Side-chain replacements in a nanobody against a DUF4177 protein

The target is a DUF4177 domain-containing protein from unclassified Chloroflexota.

Target sequence: MQPFEYTRRHLRKDEMAARFDKVVGEMNEAGWELARIVPTYGYIRTFWEQQGRGPFNGSYLVFRRQKQESEVL

Starting nanobody, numbered sequentially along the chain: QVQLVESGGGSVQAGGSLRLSCAASGSVFSVFVMGWYRQAPGKQRELVAAIASDGSTYYADFVKGRFTISRDNAKNTVYLQMNSLKPEDTAVYYCKANIYLLSGSLRLYGYWGQGTQVTVSS

Predicted structure:
Amino acid sequence: MQPFEYTRRHLRKDEMAARFDKVVGEMNEAGWELARIVPTYGYIRTFWEQQGRGPFNGSYLVFRRQKQESEVL
Amino acid sequence: QVQLVESGGGSVQAGGSLRLSCAASGSVFSVFVMGWYRQAPGKQRELVAAIASDGSTYYADFVKGRFTISRDNAKNTVYLQMNSLKPEDTAVYYCKANIYLLSGSLRLYGYWGQGTQVTVSS
Repeated sequence: MQPFEYTRRHLRKDEMAARFDKVVGEMNEAGWELARIVPTYGYIRTFWEQQGRGPFNGSYLVFRRQKQESEVL
Repeated sequence: QVQLVESGGGSVQAGGSLRLSCAASGSVFSVFVMGWYRQAPGKQRELVAAIASDGSTYYADFVKGRFTISRDNAKNTVYLQMNSLKPEDTAVYYCKANIYLLSGSLRLYGYWGQGTQVTVSS
């Protein structure tokens, strides 16, 4: 089983519609497939500094590819 | 050669439902990242929904709660279930997939479907 390597790109909520296809296309041309879409959120703070999940503010696009064997010789 | 064929479009009254399908054909291919886009006359093409290799999804704000993207990897097919349709959903819907050969070269090919018309009348 070949191990995968991973990298990621973040898109803000307002960028998704305009830039998703370009970012995924560029990564695909470099050999990366979009493996996972992870939502991101801001913070909610209360008067007592309680932290919680805030509103959706974008996504990490997680890309993967199989590690390539190096050509030696 | 790879072909992406959209189907399931048509005319429906507001509040109705349609299910779009996008099937990839070909042997020795792996299909990953499927997205649905739409383009209304005089407007730019915009992302509607996307599904990644692990099944995680994204929906544009304007369609959340009404549309569901899903896929069947055994059939190399992705679906867009569209419920509670509104006249502003009228557009040509396109699917896009990235496909590469499983053997030999690890080249990735981005393919667009031909588009399927969705018309929602009030």

All structures and binding outcomes here are computed predictions, and none has been measured in an experiment.

The first variant is F32V/A50H. In the starting binder, F32 of CDR1 rests against target E33, and A50 of CDR2 against target F20. The modelled interface deteriorates sharply. No reliable bound arrangement emerges. Histidine may be too bulky for the space beside F20, though the loss of the ring at position 32 could also matter.

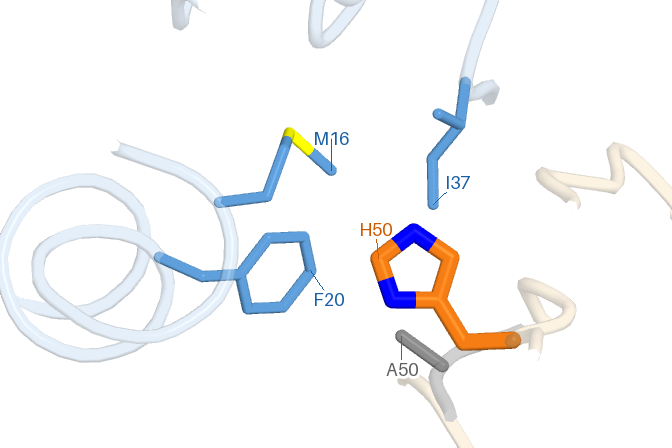
A50H near target M16, F20 and I37, with the old side chain gray, the new one orange and target residues blue. Throughout, dashed lines are the polar contacts of just the one model drawn; some don't hold up in repeat predictions, and the text doesn't count them.

V33W/L108S, also made from the starting design, changes a CDR1 valine that touches target L34 and a CDR3 leucine that touches target N28. By the score it is far inferior. The model cannot place this binder with confidence. Tryptophan might crowd L34, or serine might leave too little surface against N28.

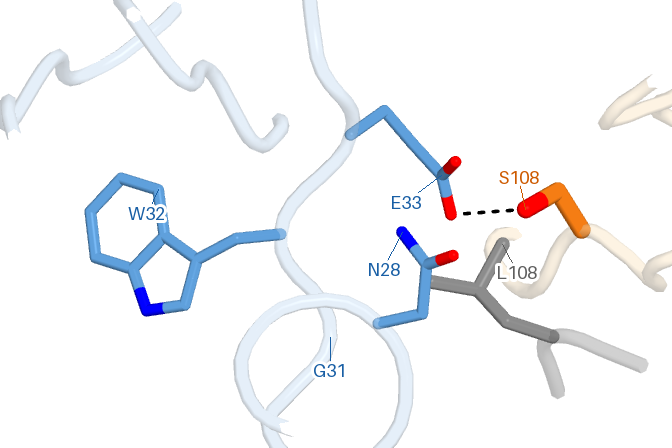
L108S with target N28, G31, W32 and E33.

In F32Y/S53D, the binder's phenylalanine beside target E33 gains a hydroxyl. The other replacement removes a CDR2 serine that hydrogen bonds to E33 and to the backbone of target L34. The modelled interface deteriorates greatly, and no dependable complex is predicted. Aspartate would bring a negative charge close to E33, a plausible source of repulsion, but tyrosine may share the blame.

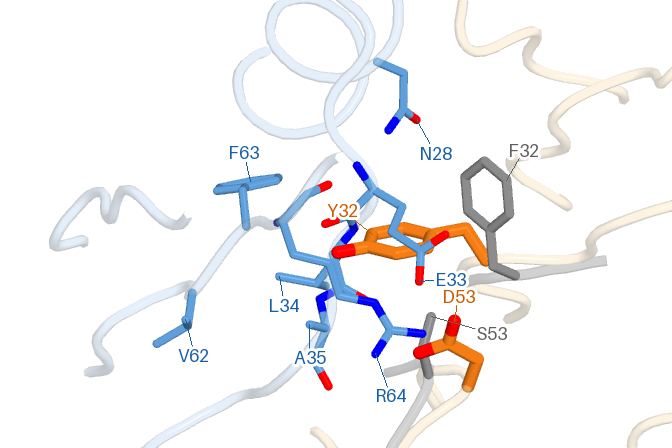
S53D and F32Y laid onto the earlier design's pose, near target E33, L34 and A35.

F32N/N98H replaces the binder's ring against target E33 and a CDR3 asparagine that hydrogen bonds to target N28. The modelled interface improves, making this the best design so far. N32 hydrogen bonds to the backbone of target L34, while binder S53 loses its bonds to E33 and L34. H98 keeps the bond to N28 and adds packing against target V24. A small amide probably suits the strand's exposed backbone, and histidine offers the helix both a polar group and a flat face, but their contributions cannot be separated.

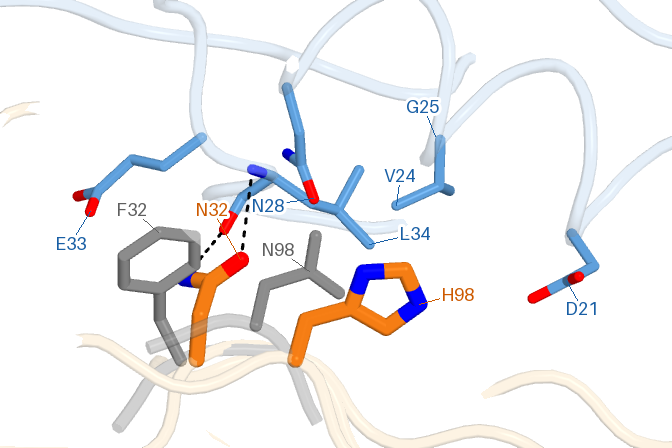
N98H and F32N with target V24, N28, E33 and L34.

From this new base comes N32Y/Y58F. Binder N32 holds the backbone of target L34, and Y58 in CDR2 lies against target M16, I37 and F56. The variant is much inferior by the score. F58 keeps all three neighbours, whereas Y32 gives up the backbone bond and leans on target E33. That lost bond makes position 32 the likelier cause.

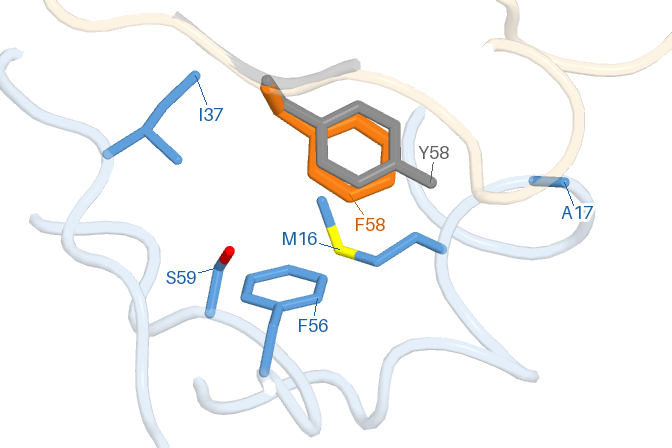
Y58F with target M16, I37 and F56.

Y58F/H98Y pairs the same removal of a hydroxyl, beside target M16, I37 and F56, with replacement of the binder histidine that meets target V24 and N28. The modelled interface holds about level, and the variant is not adopted. F58 again keeps its contacts. Y98 covers target V24, G25 and N28, trading the hydrogen bond to N28 for one to D21. Both replacements seem tolerable, which adds to the suspicion of N32Y.

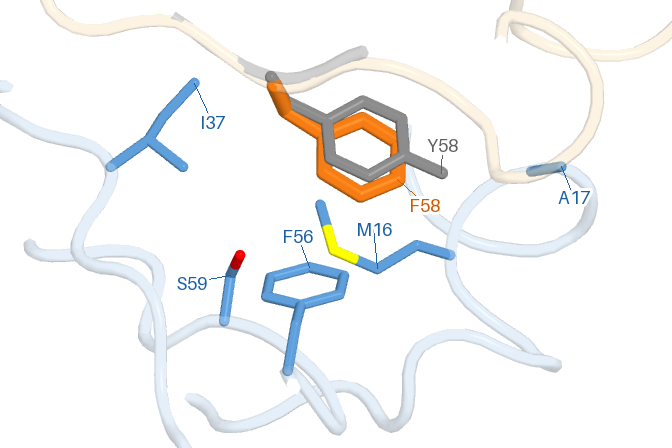
Y58F among target M16, A17, I37, F56 and S59.

L108F alters a single CDR3 residue, which in the best design so far touches target N28 and E33. The modelled interface deteriorates. Phenylalanine keeps both neighbours and reaches target W32, but binder Y100 loses its hydrogen bond to E33 and binder L47 leaves target A17. The larger ring may shift the binder enough to cost more than the added contact is worth.

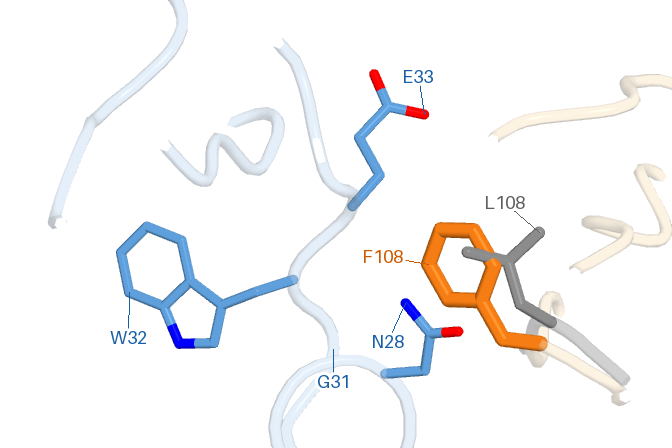
L108F with target N28, W32 and E33.

V33T/Y100E changes the binder valine lying against target F20 and L34, and the CDR3 tyrosine that hydrogen bonds to target E33. The score puts this variant far below the best design so far. T33 retains only L34, and E100 finds no lasting partner. Threonine brings a hydroxyl into a hydrophobic patch and glutamate brings like charge toward E33, so either could be responsible.

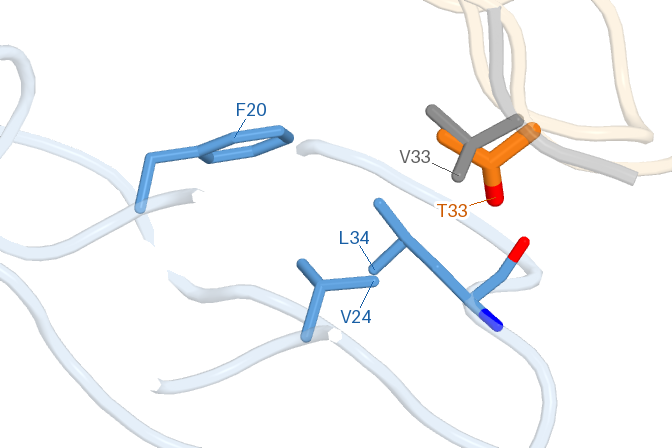
V33T with target F20, V24 and L34.

A50V/Y58D involves two CDR2 residues, the alanine on target F20 and the tyrosine on target M16, I37 and F56. The modelled interface is essentially unchanged in quality, and neither replacement is kept. V50 still meets F20. D58 loses F56 but stays against M16 and I37 and hydrogen bonds to target S59. Position 58 apparently can do without a ring, at least alongside V50.

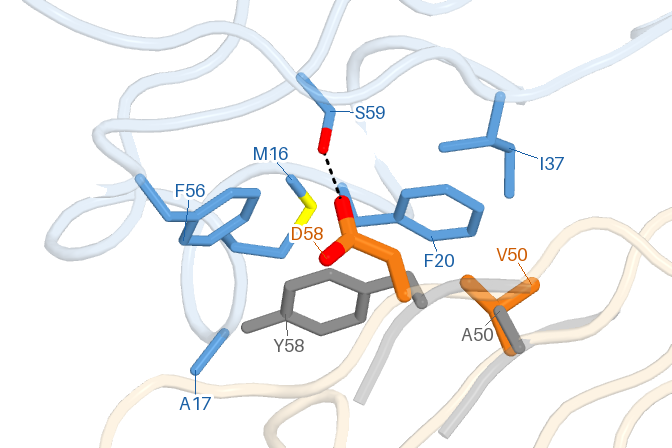
Y58D and A50V with target M16, F20, I37, F56 and S59.

In K96Y/Y100F, the replaced CDR3 residues are a lysine that forms a salt bridge with target D21 and the tyrosine bonded to target E33. This variant is inferior by the score. Y96 settles against target F20, and F100 touches E33 without a hydrogen bond. Binder Y37 gains hydrogen bonds to D21, yet these seem not to make up for removing a polar partner from each of two acidic residues.

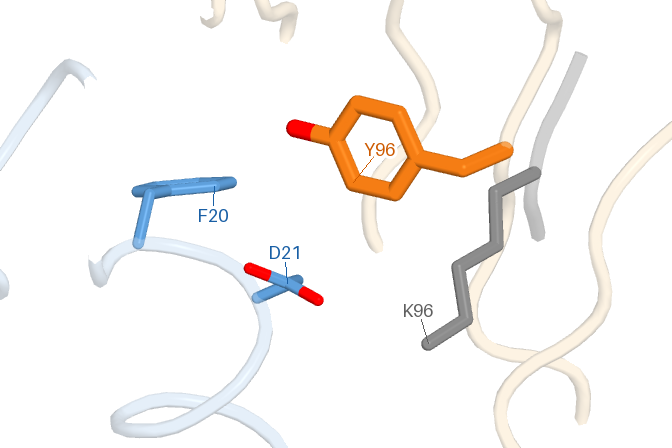
K96Y with target F20 and D21.

N32R/S56Y replaces two binder residues that bond to the backbone of a target strand: N32 at L34, and S56 of CDR2 at I37, against which it also packs. A steep deterioration of the modelled interface follows. The binder has no convincing placement. Both new side chains are much larger and may not fit so close to the strand.

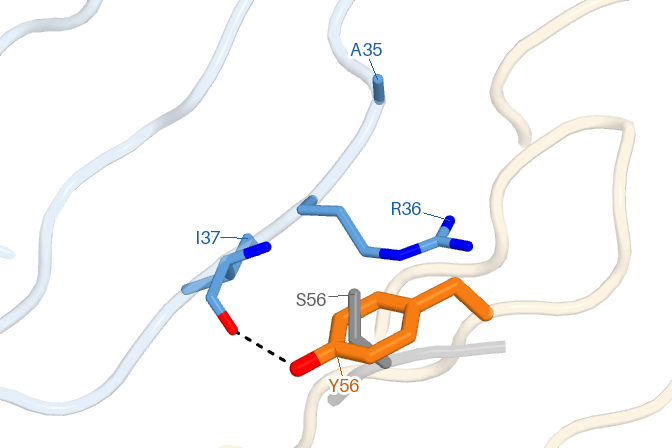
S56Y with target A35, R36 and I37.

N32Y/H98Y changes the binder's link to the backbone of target L34 and its histidine at target V24 and N28. By the score, the result is greatly inferior. Y98 again bonds to target D21, and Y32 again rests on E33 without the backbone bond, although binder S53 recovers bonds to the strand. Since Y58F and H98Y were tolerated together and each fares badly with N32Y, tyrosine at 32 is the probable cause.

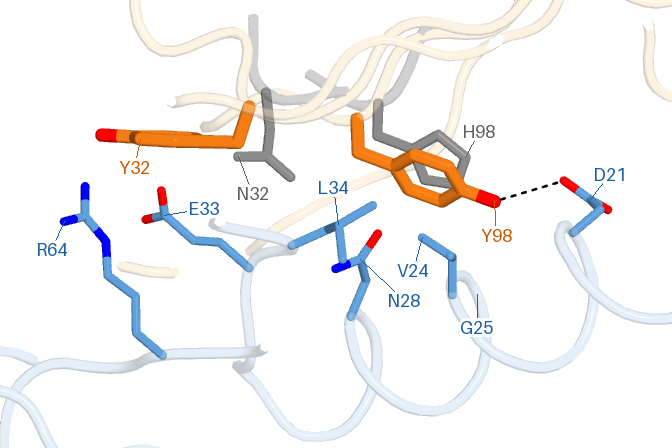
H98Y and N32Y with target D21, V24, N28, E33 and L34.

S56W changes only the binder serine that touches target I37 and bonds to its backbone. The modelled interface deteriorates severely. No trustworthy complex is found, and here one replacement is sufficient. The indole probably cannot fit against the strand, which suggests that S56Y could have caused similar crowding.

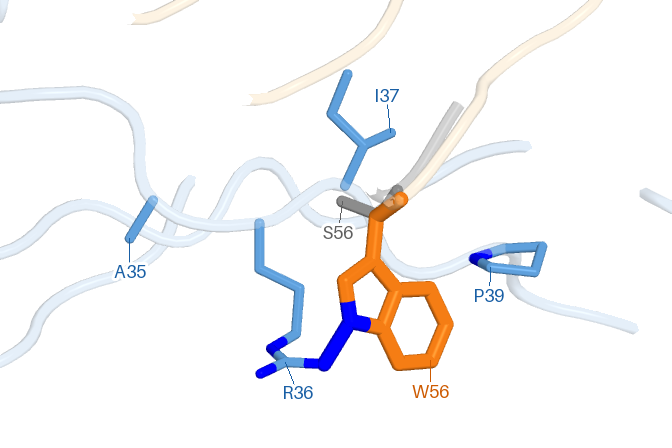
S56W with target A35, R36, I37 and P39.

S56T replaces that same serine at target I37 with threonine. The score is about even, so serine stays. T56 preserves the backbone hydrogen bond and the packing on I37, and also touches target R36. The site seems to accept an extra methyl group on a small hydroxyl-bearing residue, without clear benefit.

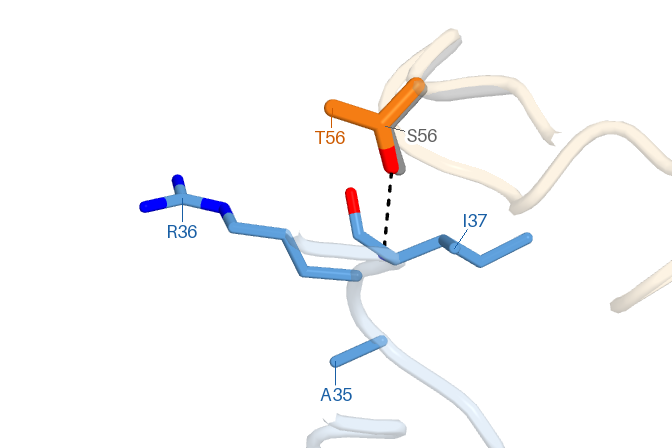
S56T with target A35, R36 and I37.

Next is S53M/K96R. Binder S53 now only grazes target L34 and A35, while K96 packs against target D21 and forms a salt bridge with it. The variant is superior by the score and becomes the best design so far. M53 makes no persistent target contact, and R96 keeps the salt bridge. Arginine's broad guanidinium group may pair better with the carboxylate, but the contacts show no clear gain and neither replacement is tested alone.

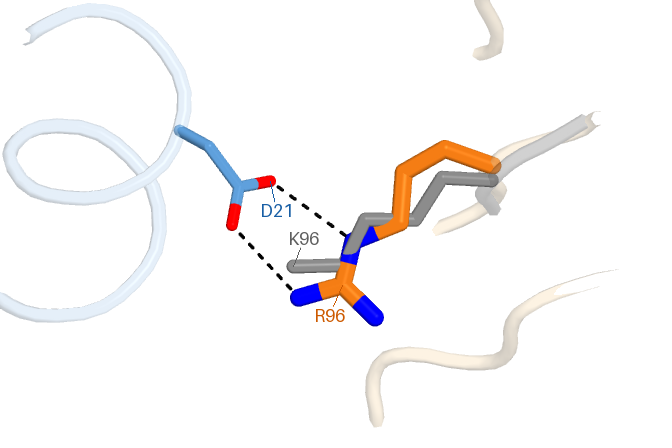
K96R with target D21.

G104R/S105K puts positive charges at two CDR3 positions that have no stable contact with the target. The modelled interface neither improves nor deteriorates appreciably, and the pair is left behind. The new side chains find no steady partners either, presumably because this part of the loop lies too far away.

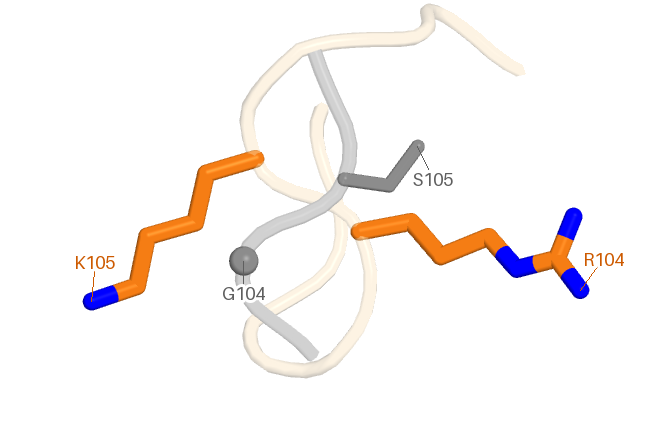
G104R and S105K, with no target residue close enough to be drawn.

Y58V replaces the binder tyrosine on target M16, I37 and F56 with a small branched side chain. The modelled interface improves, and the replacement is kept. V58 loses F56 but reaches target F20 while holding M16 and I37. Elsewhere, binder E46 gains contact with target A17, binder V33 leaves F20, and binder D61 loses its salt bridge to target K13. Phenylalanine and aspartate brought no gain in their paired variants, so being both compact and nonpolar may be what lets valine nestle into this patch.

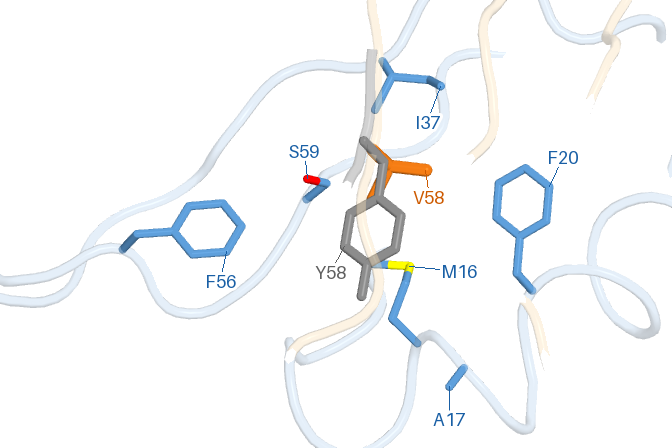
Y58V with target M16, F20, I37 and F56.

The best design overall carries F32N/S53M/Y58V/K96R/N98H. It is far superior to the start by the score, and its interface is predicted with confidence.

Final sequence: QVQLVESGGGSVQAGGSLRLSCAASGSVFSVNVMGWYRQAPGKQRELVAAIAMDGSTVYADFVKGRFTISRDNAKNTVYLQMNSLKPEDTAVYYCRAHIYLLSGSLRLYGYWGQGTQVTVSS

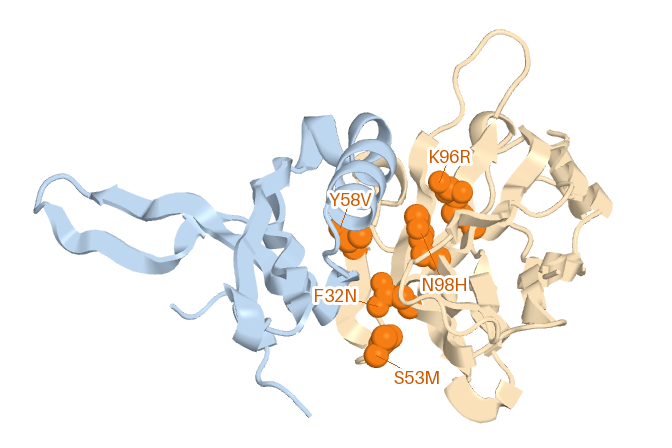
The whole final complex, with the target pale blue, the binder pale orange and the side chains that differ from the start as orange spheres.

The predictions favor a binder that spans a helix and a neighbouring strand of this target. The hydrophobic patch of target M16, F20, L34 and I37 is covered by compact nonpolar binder residues, V33, A50, A52 and V58, together with framework L47. Along the strand, the preference is for small polar side chains that can reach the backbone: asparagine at binder position 32 for target L34, and serine or threonine at 56 for target I37.

Around this core, the favored designs give charged and polar target residues matching partners. Target D21 takes a positive residue at binder position 96, arginine in the best design, and a hydrogen bond from binder Y37. Target R36 pairs with binder D54, and target E33 with the hydroxyl of binder Y100. A ring that can hydrogen bond, histidine or tyrosine, suits binder position 98 over target V24 and N28.

The predictions argue most directly against tryptophan at binder position 56 and phenylalanine in place of leucine at 108, and strongly suggest avoiding tyrosine at 32. Paired replacements give more tentative warnings against bulk at 33 and 50, acidic residues near target E33, and loss of the positive charge at 96. Added charge at 104 and 105, away from the target, offers no predicted benefit.